The binder, a miniprotein of 64 residues, covers a surface of a lipocalin-like domain-containing protein from the Chryseobacterium group. This surface consists mostly of β-strands and their adjoining loops, and it mixes aliphatic side chains and tyrosines with charged and polar groups.

Target sequence: MKKIILPCISLLLLSCNSDNEEIQSENNLIGKWKMANTIVISGTDKTTVLKEYLPDDCKQKSSYEYTTGNKYITNDYNMINSECVLKSSTRDYIYNQTDKTLKVENITANILELSKSNFVLLAPDNYDYNSDGVQDYLKYIFVK

Starting binder sequence: DIELIAVEPSYRGFFVFYKWRLRKNDGDSDTIYEVYQNAETGAFRQFGDISDDDRKLIREAISS

Structure prediction before any mutation:
Amino acid sequence: MKKIILPCISLLLLSCNSDNEEIQSENNLIGKWKMANTIVISGTDKTTVLKEYLPDDCKQKSSYEYTTGNKYITNDYNMINSECVLKSSTRDYIYNQTDKTLKVENITANILELSKSNFVLLAPDNYDYNSDGVQDYLKYIFVK
Amino acid sequence: DIELIAVEPSYRGFFVFYKWRLRKNDGDSDTIYEVYQNAETGAFRQFGDISDDDRKLIREAISS
Repeated sequence: MKKIILPCISLLLLSCNSDNEEIQSENNLIGKWKMANTIVISGTDKTTVLKEYLPDDCKQKSSYEYTTGNKYITNDYNMINSECVLKSSTRDYIYNQTDKTLKVENITANILELSKSNFVLLAPDNYDYNSDGVQDYLKYIFVK
Repeated sequence: DIELIAVEPSYRGFFVFYKWRLRKNDGDSDTIYEVYQNAETGAFRQFGDISDDDRKLIREAISS
């Protein structure tokens, strides 16, 4: 009785394809962003555009970075006394992917879009830009 | 009358403001105003208890 070959061992297909699902960082927020627009949005409906501001040459140098260590790093350029002046800061951020919110200090903004190349925030400015008695929002558009 | 002393960036959350410091000399005393202006929109934040006349002078001093 020596004909019994156990070929089924190879057929058990011990291919352990327990794929560790590649947990890719789905967090497109991470990285360095450039400001493309600042848009005043009516507080009455949170959609109507009241005014749009493009960054000047100085502001275009700025960068807004979010790190894996939950740091919000800004290299912010502004015209001061006819000079383009850099101020850098580092603050903590809280990203809530479920609620689609981003919090820095005591300001919580809604994330309207977050892709690899586009990032749109709606932040409560709590200022009445159109004198209608309702405080308005700033929509920031960032690009990579 | 009202003169600009200093300006520096000031940050609150995602917002950047110019923080303006101004002096009003009333002869015997100086009043110091601190006024915030959104750096992207130019909108001035709450002036507090600053008169309309002084608000106009402050805006002129900042724009000059």

All structures and binding effects described here, however plausible, are computed rather than measured. Each variant is compared with the reference, the best design up to that point, and its mutations are carried forward only if it improves on that design.

## Variant 1: V16S

Binder Val16, in strand 2, only grazes target Lys59, Asp76 and Asn78. Compared with the starting design, V16S is predicted to enhance affinity for the target. Ser16 forms a hydrogen bond to target Asp76, and nearby binder Tyr18 gains packing against target Met79 and Ile80. A small hydroxyl side chain probably suits this polar patch better than the methyl groups of valine. This variant becomes the reference.

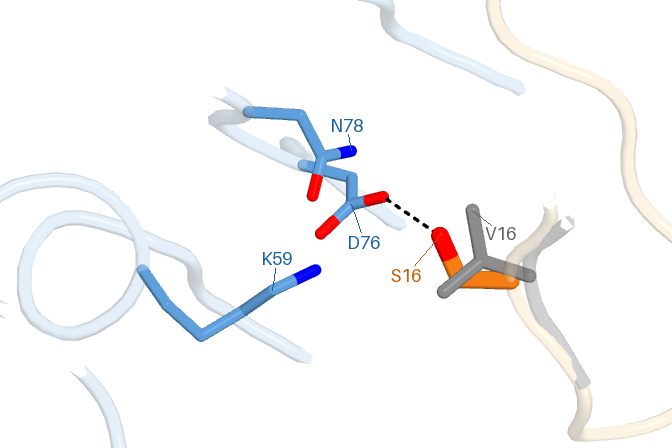
V16S beside target Lys59, Asp76 and Asn78, with the old side chain in gray, the new one in orange and target residues in blue. The close-ups each come from a single predicted structure, whose polar contacts are dashed; the text follows the consensus of the predictions, so the two can differ.

## Variant 2: F15H

Binder Phe15, also in strand 2, lies against target Ile107, Ala123, Asp125, Leu138 and Tyr140. Grafting F15H onto the reference leaves its predicted grip about the same. His15 gives up target Ile107 and Ala123 but hydrogen-bonds to Tyr140 and the backbone of Pro124, so polar bonds may offset the lost hydrophobic contact. Phe15 stays.

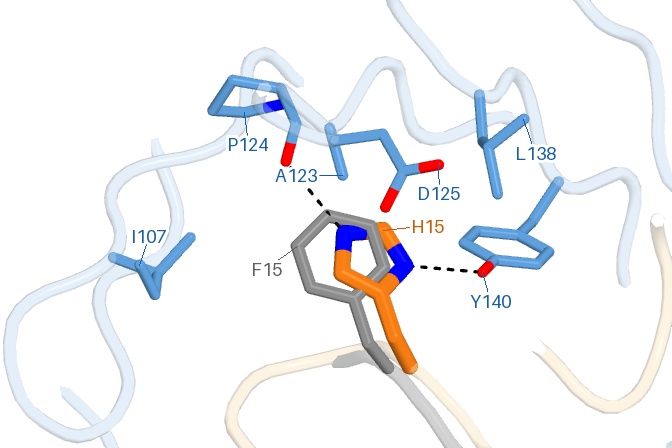
F15H among target Ile107, Pro124, Leu138 and Tyr140.

## Variant 3: Y18W

Binder Tyr18, further along strand 2, rests on target Asn78, Met79 and Ile80 and hydrogen-bonds to the Met79 backbone. Should Y18W be made, recognition of the target is expected to deteriorate. Trp18 keeps the hydrogen bond but loses the packing, which suggests that the larger indole cannot settle against this stretch of strand. The mutation is dropped.

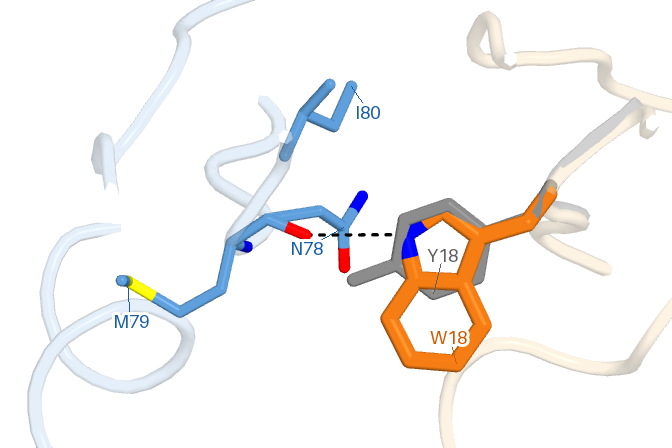
Y18W beside target Asn78, Met79 and Ile80.

## Variant 4: L4I and Y18L

Binder Leu4, in strand 1, has no lasting contact with the target, whereas Tyr18 covers target Asn78 to Ile80. The L4I/Y18L variant is predicted to keep roughly the affinity of the reference. Ile4 remains out of contact, and Leu18 packs against target Asn78 and Ile80 without bonding to Met79. Together with the tryptophan result, this suggests that packing matters more than the hydrogen bond at position 18. Neither mutation is kept.

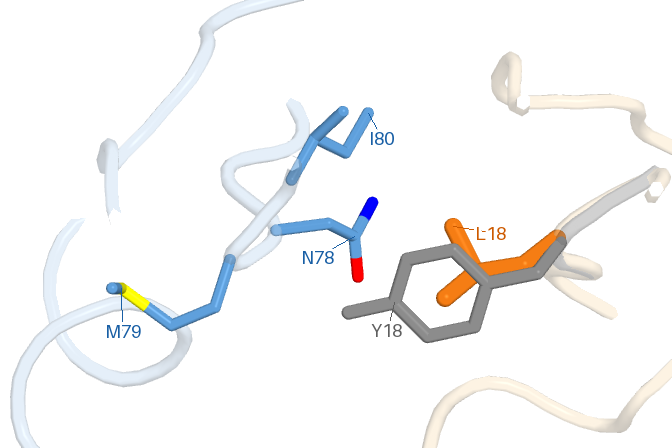
Y18L beside target Asn78, Met79 and Ile80.

## Variant 5: Y18L and E40D

The same replacement of Tyr18 is now paired with a loop mutation. Binder Glu40 touches target Met35 and Thr38 and forms a salt bridge with Lys59, but also lies near the like charge of target Asp76. In short, the prediction for Y18L with E40D is little or no change in binding.

Leu18 packs as before. The shorter Asp40 retains the salt bridge and the contacts with target Met35 and Thr38, and it no longer approaches Asp76. Any relief of repulsion brings no net gain in this pairing, and the reference stands.

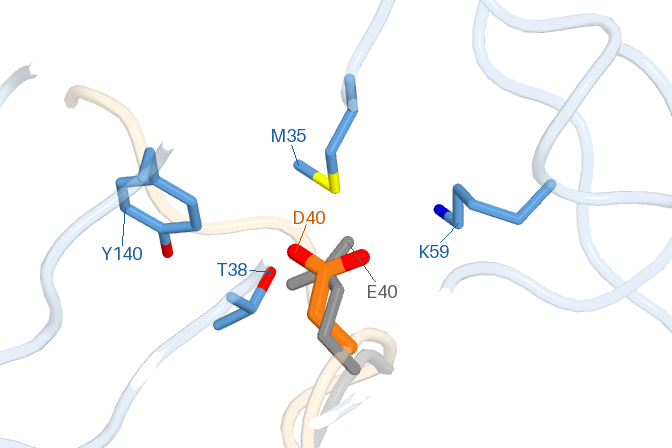
E40D with target Met35, Thr38, Lys59 and Tyr140.

## Variant 6: Y18F and R45Y

Y18F removes the hydroxyl from binder Tyr18, beside target Met79. R45Y replaces a strand 4 arginine that forms a salt bridge with target Asp125, leans on Tyr127 and hydrogen-bonds to Tyr129. Of the two designs, the reference and this variant, neither is predicted to be the better binder.

Phe18 still covers target Asn78 and Ile80. Tyr45 hydrogen-bonds to target Asp125 and lies along the loop from Asp125 to Tyr127, which may compensate for the lost salt bridge. Both mutations are set aside.

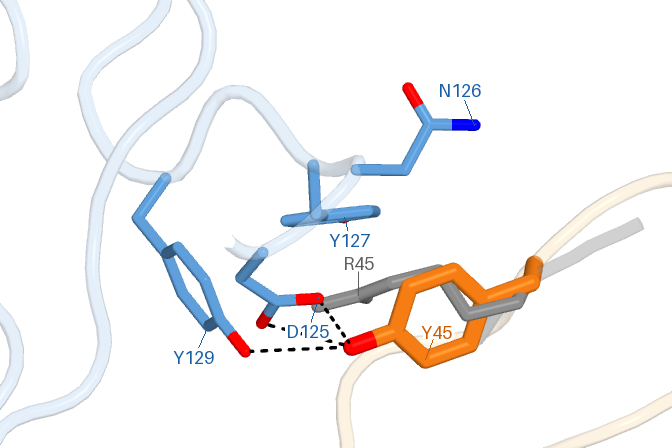
R45Y with target Asp125, Asn126, Tyr127 and Tyr129.

## Variant 7: R12W and T41D

Binder Arg12, in strand 1, brushes target Arg91, Glu105, Asn106 and Ile107. Binder Thr41, in a loop, nestles among target Tyr53, Tyr129 and Leu138, with a hydrogen bond to Tyr129 and a backbone hydrogen bond to Tyr53. Compared with the reference, R12W with T41D is predicted to reduce affinity greatly.

Trp12 gains contact with target Asn106 and Ile107. Asp41 keeps the hydrogen bonds but loses packing against target Tyr129 and Leu138, and it brings a negative charge near target Asp125. A carboxylate in this partly hydrophobic site is a plausible cause, although the effects of the two mutations cannot be separated. Neither is kept.

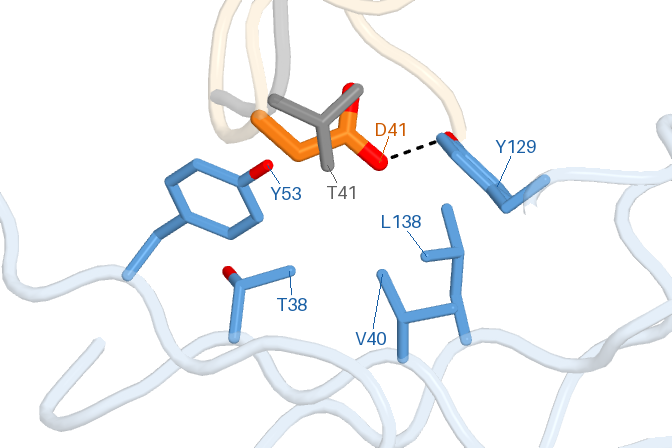
T41D among target Tyr53, Tyr129 and Leu138.

## Variant 8: G13W and S16I

Binder Gly13 sits in a loop, where its backbone hydrogen-bonds to target Arg91 and Glu105, and binder Ser16 bonds to target Asp76. Grafting G13W and S16I onto the reference is predicted to loosen its grip severely.

The binder can no longer be placed reliably on the target, so new contacts cannot be described. Tryptophan may crowd a loop that depends on the small size and flexibility of glycine, and isoleucine has no hydroxyl to offer the polar patch. Either could contribute, and both are discarded.

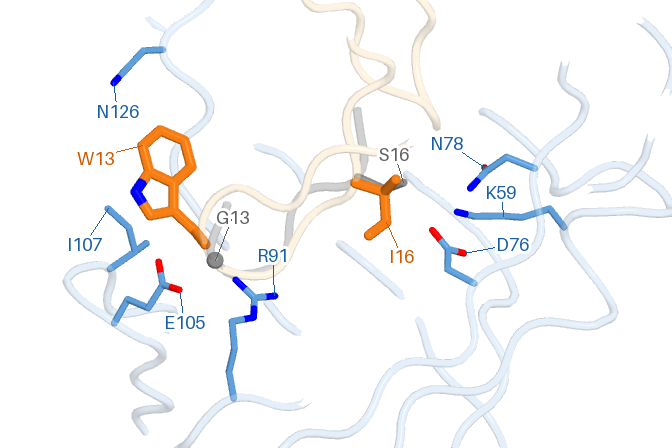
G13W and S16I, with target Lys59, Asp76, Asn78, Arg91 and Glu105.

## Variant 9: G13V and A39L

Binder Gly13, the partner of target Arg91 and Glu105, now changes together with binder Ala39, a loop residue in light contact with target Lys59 and Asn78. Should G13V and A39L be made, recognition is expected to deteriorate sharply. Again the modelled complex is too uncertain to interpret. The loss of glycine is common to this variant and the previous one, which points to position 13 without isolating it. The reference is retained.

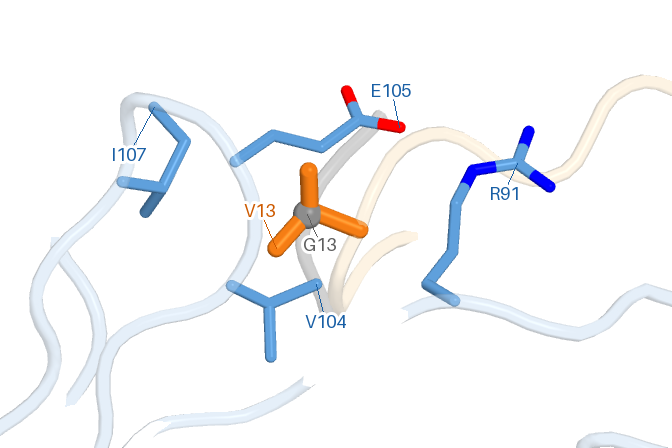
G13V near target Arg91, Val104, Glu105 and Ile107.

## Variant 10: T41F and R45N

Binder Thr41 hydrogen-bonds to target Tyr53 and Tyr129, and binder Arg45 pairs with target Asp125. The T41F/R45N variant is predicted to lose a great deal of affinity. Phe41 touches target Thr38, Tyr53, Tyr129 and Leu138 but lacks the hydrogen bonds of threonine, while the short Asn45 scarcely reaches target Asp125 and Tyr127. Lost polar interactions at either site, or both, probably outweigh the added hydrophobic bulk. The pair is dropped.

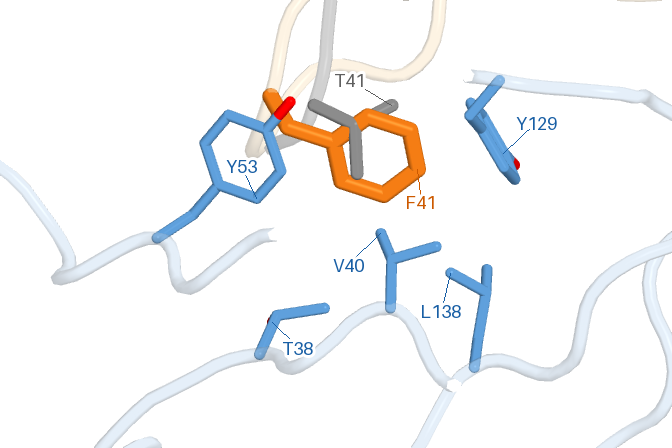
T41F among target Thr38, Tyr53, Tyr129 and Leu138.

## Variant 11: R12M and E40P

Binder Arg12 skims the target around Glu105 and Ile107, and binder Glu40 holds the salt bridge to target Lys59. Between the reference and the R12M/E40P variant, the better predicted binder is the reference, by a wide margin.

Met12 stays peripheral. Pro40 still touches target Met35 and Thr38 but cannot pair with Lys59, and its ring may also strain the loop. Position 40 is thus the likelier cause, though it is not tested alone. Neither mutation is kept.

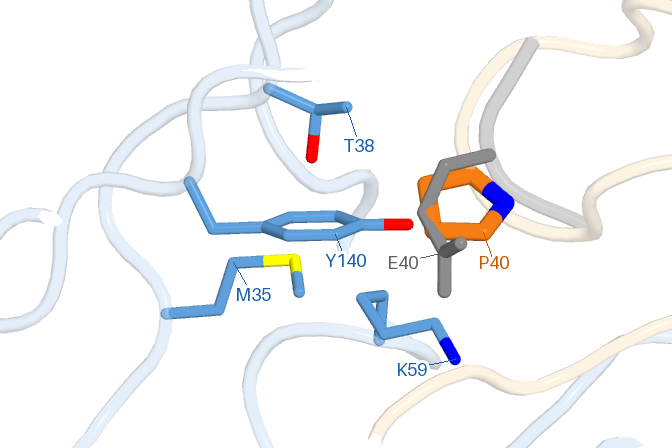
E40P with target Met35, Thr38, Lys59 and Tyr140.

## Variant 12: Y11L and E40D

Binder Tyr11, in strand 1, lies against target Asp76 and Lys87 and hydrogen-bonds to Asp76. Binder Glu40 sits near that same aspartate while pairing with target Lys59. Compared with the reference, Y11L with E40D is predicted to enhance affinity.

Leu11 gives up the hydrogen bond and extends its packing to target Thr74. Asp40 keeps the salt bridge while standing clear of target Asp76, and binder Ser16 gains hydrogen bonds to target Lys59 and Asn78. The two smaller side chains may let this polar network fit together more closely. Since E40D brings no gain alongside Y18L, the benefit may depend on Leu11 or on the combination. Both mutations join V16S in the new reference.

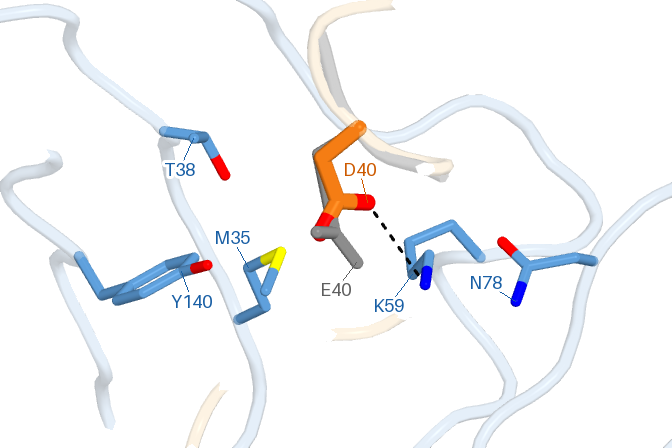
E40D with target Met35, Thr38, Lys59 and Asn78.

## Variant 13: F15H and F44I

Binder Phe15 occupies the site lined by target Ile107, Ala123, Leu138 and Tyr140, while binder Phe44, in strand 4, only grazes target Tyr127. Grafting F15H and F44I onto the new reference leaves its predicted grip essentially unchanged. His15 again exchanges some packing for bonds to target Pro124 and Tyr140, and Ile44 is as marginal as the ring it replaces. Neither is carried forward.

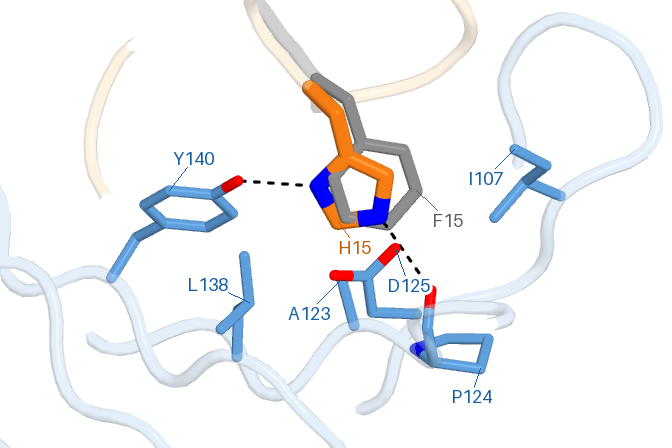
F15H with target Ala123, Pro124, Asp125 and Tyr140.

## Variant 14: G42R and F44I

In binder strand 4, Gly42 makes no persistent target contact and Phe44 just reaches target Tyr127. Should G42R and F44I be made, recognition is expected to continue much as before. Arg42 finds no steady partner and Ile44 remains at the fringe, so these side chains probably contribute little to the interface. The reference stands.

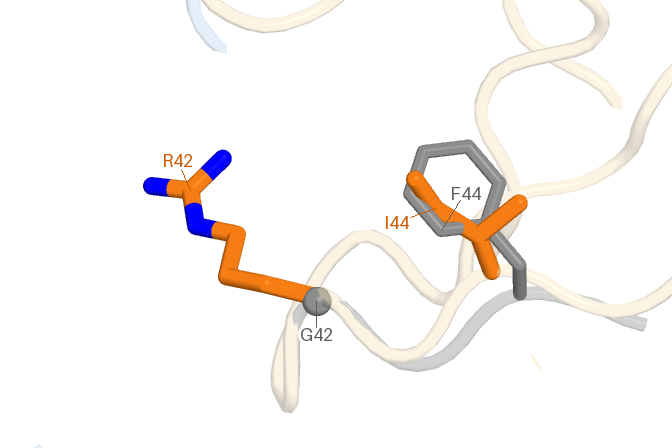
G42R and F44I, with no target residue near enough to be drawn.

## Variant 15: F15H

Binder Phe15, still in contact with target Ile107, Ala123, Asp125, Leu138 and Tyr140, is now mutated alone. The F15H variant is predicted to keep about the affinity of the reference. His15 packs against target Leu138 and Tyr140 and bonds to Tyr140 and the Pro124 backbone. This supports the idea of an even exchange between packing and hydrogen bonding, and Phe15 is retained.

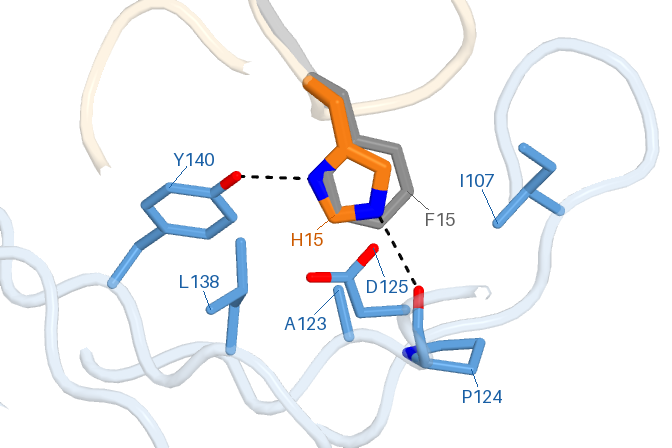
F15H beside target Pro124, Leu138 and Tyr140.

## Variant 16: R12Y

Binder Arg12 makes only glancing contact with target Arg91, Glu105 and Ile107. For R12Y, the prediction in brief is no appreciable change in binding. Tyr12 settles against target Glu105 and Ile107, while elsewhere binder Arg45 loses its salt bridge to target Asp125. These changes may cancel, or both may be minor. Arg12 stays.

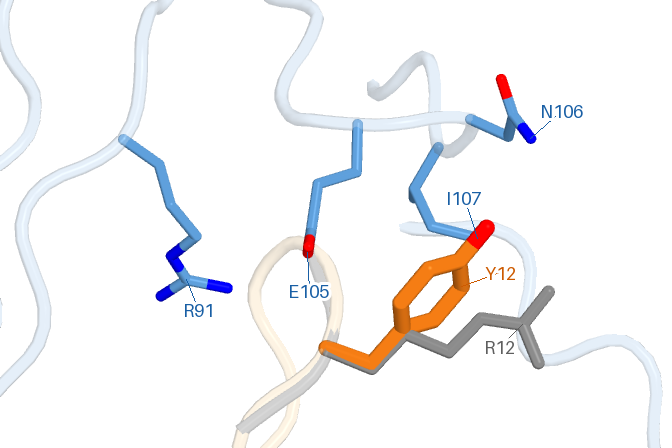
R12Y with target Arg91, Glu105, Asn106 and Ile107.

## Variant 17: F15H and D26G

The replacement of binder Phe15, next to target Leu138 and Tyr140, is combined with that of binder Asp26, a loop residue without steady target contact. Of the reference and the F15H/D26G variant, neither is predicted to bind better.

His15 repeats its bonds to target Pro124 and Tyr140, and Gly26 stays out of contact. Binder Arg12 and Phe17 gain packing against target Tyr127, while binder Thr41 loses hold of target Tyr129. These shifts appear to balance, and the mutations are not kept.

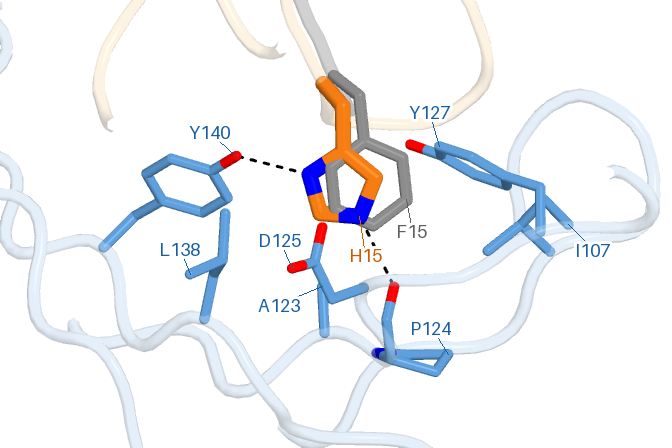
F15H with target Pro124, Tyr127, Leu138 and Tyr140.

## The final design

The best design overall is variant 12, which carries Y11L, V16S and E40D. It is predicted to bind far better than the starting design, and its interface is modelled with confidence.

Final binder sequence: DIELIAVEPSLRGFFSFYKWRLRKNDGDSDTIYEVYQNADTGAFRQFGDISDDDRKLIREAISS

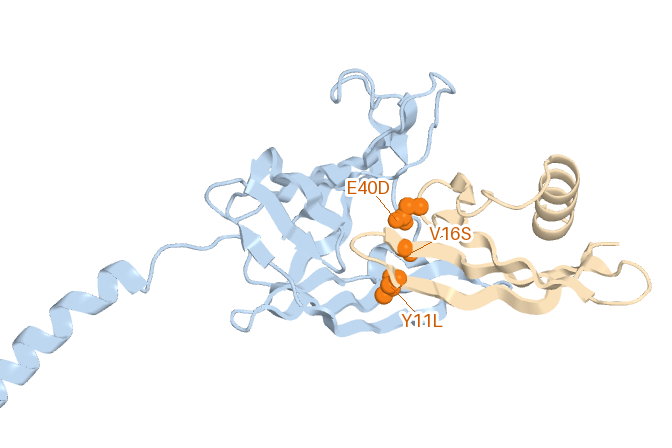
The final complex, with the target in pale blue, the binder in pale orange and the side chains changed by Y11L, V16S and E40D as orange spheres.

## What the target wants from a binder

The predictions favor compact side chains around the polar patch of target Lys59, Asp76 and Asn78. Serine at binder position 16 supplies hydrogen bonds, and an acidic residue at position 40 pairs with target Lys59. The preferred combination has aspartate there and leucine at position 11.

Hydrophobic contacts carry much of the rest. Binder position 18 accepts tyrosine, phenylalanine or leucine, all of which cover target Asn78 and Ile80, and position 15 accepts phenylalanine or histidine. Binder Pro9 rests on target Ile80 and Lys87, and binder Phe14 sits among target Leu102, Val104, Ile107 and Leu121, though neither is tested by mutation. Binder position 45 can engage target Asp125 through arginine or tyrosine, while positions 4, 26, 42 and 44 appear indifferent to the changes tried.

The predictions also favor keeping binder Gly13, whose backbone meets target Arg91 and Glu105, and binder Thr41, which both packs and hydrogen-bonds against target Tyr53 and Tyr129. They argue directly against tryptophan at position 18. With less certainty, because the evidence comes from paired mutations, they argue against bulk at position 13, proline at position 40, and an acidic or large aromatic side chain at position 41.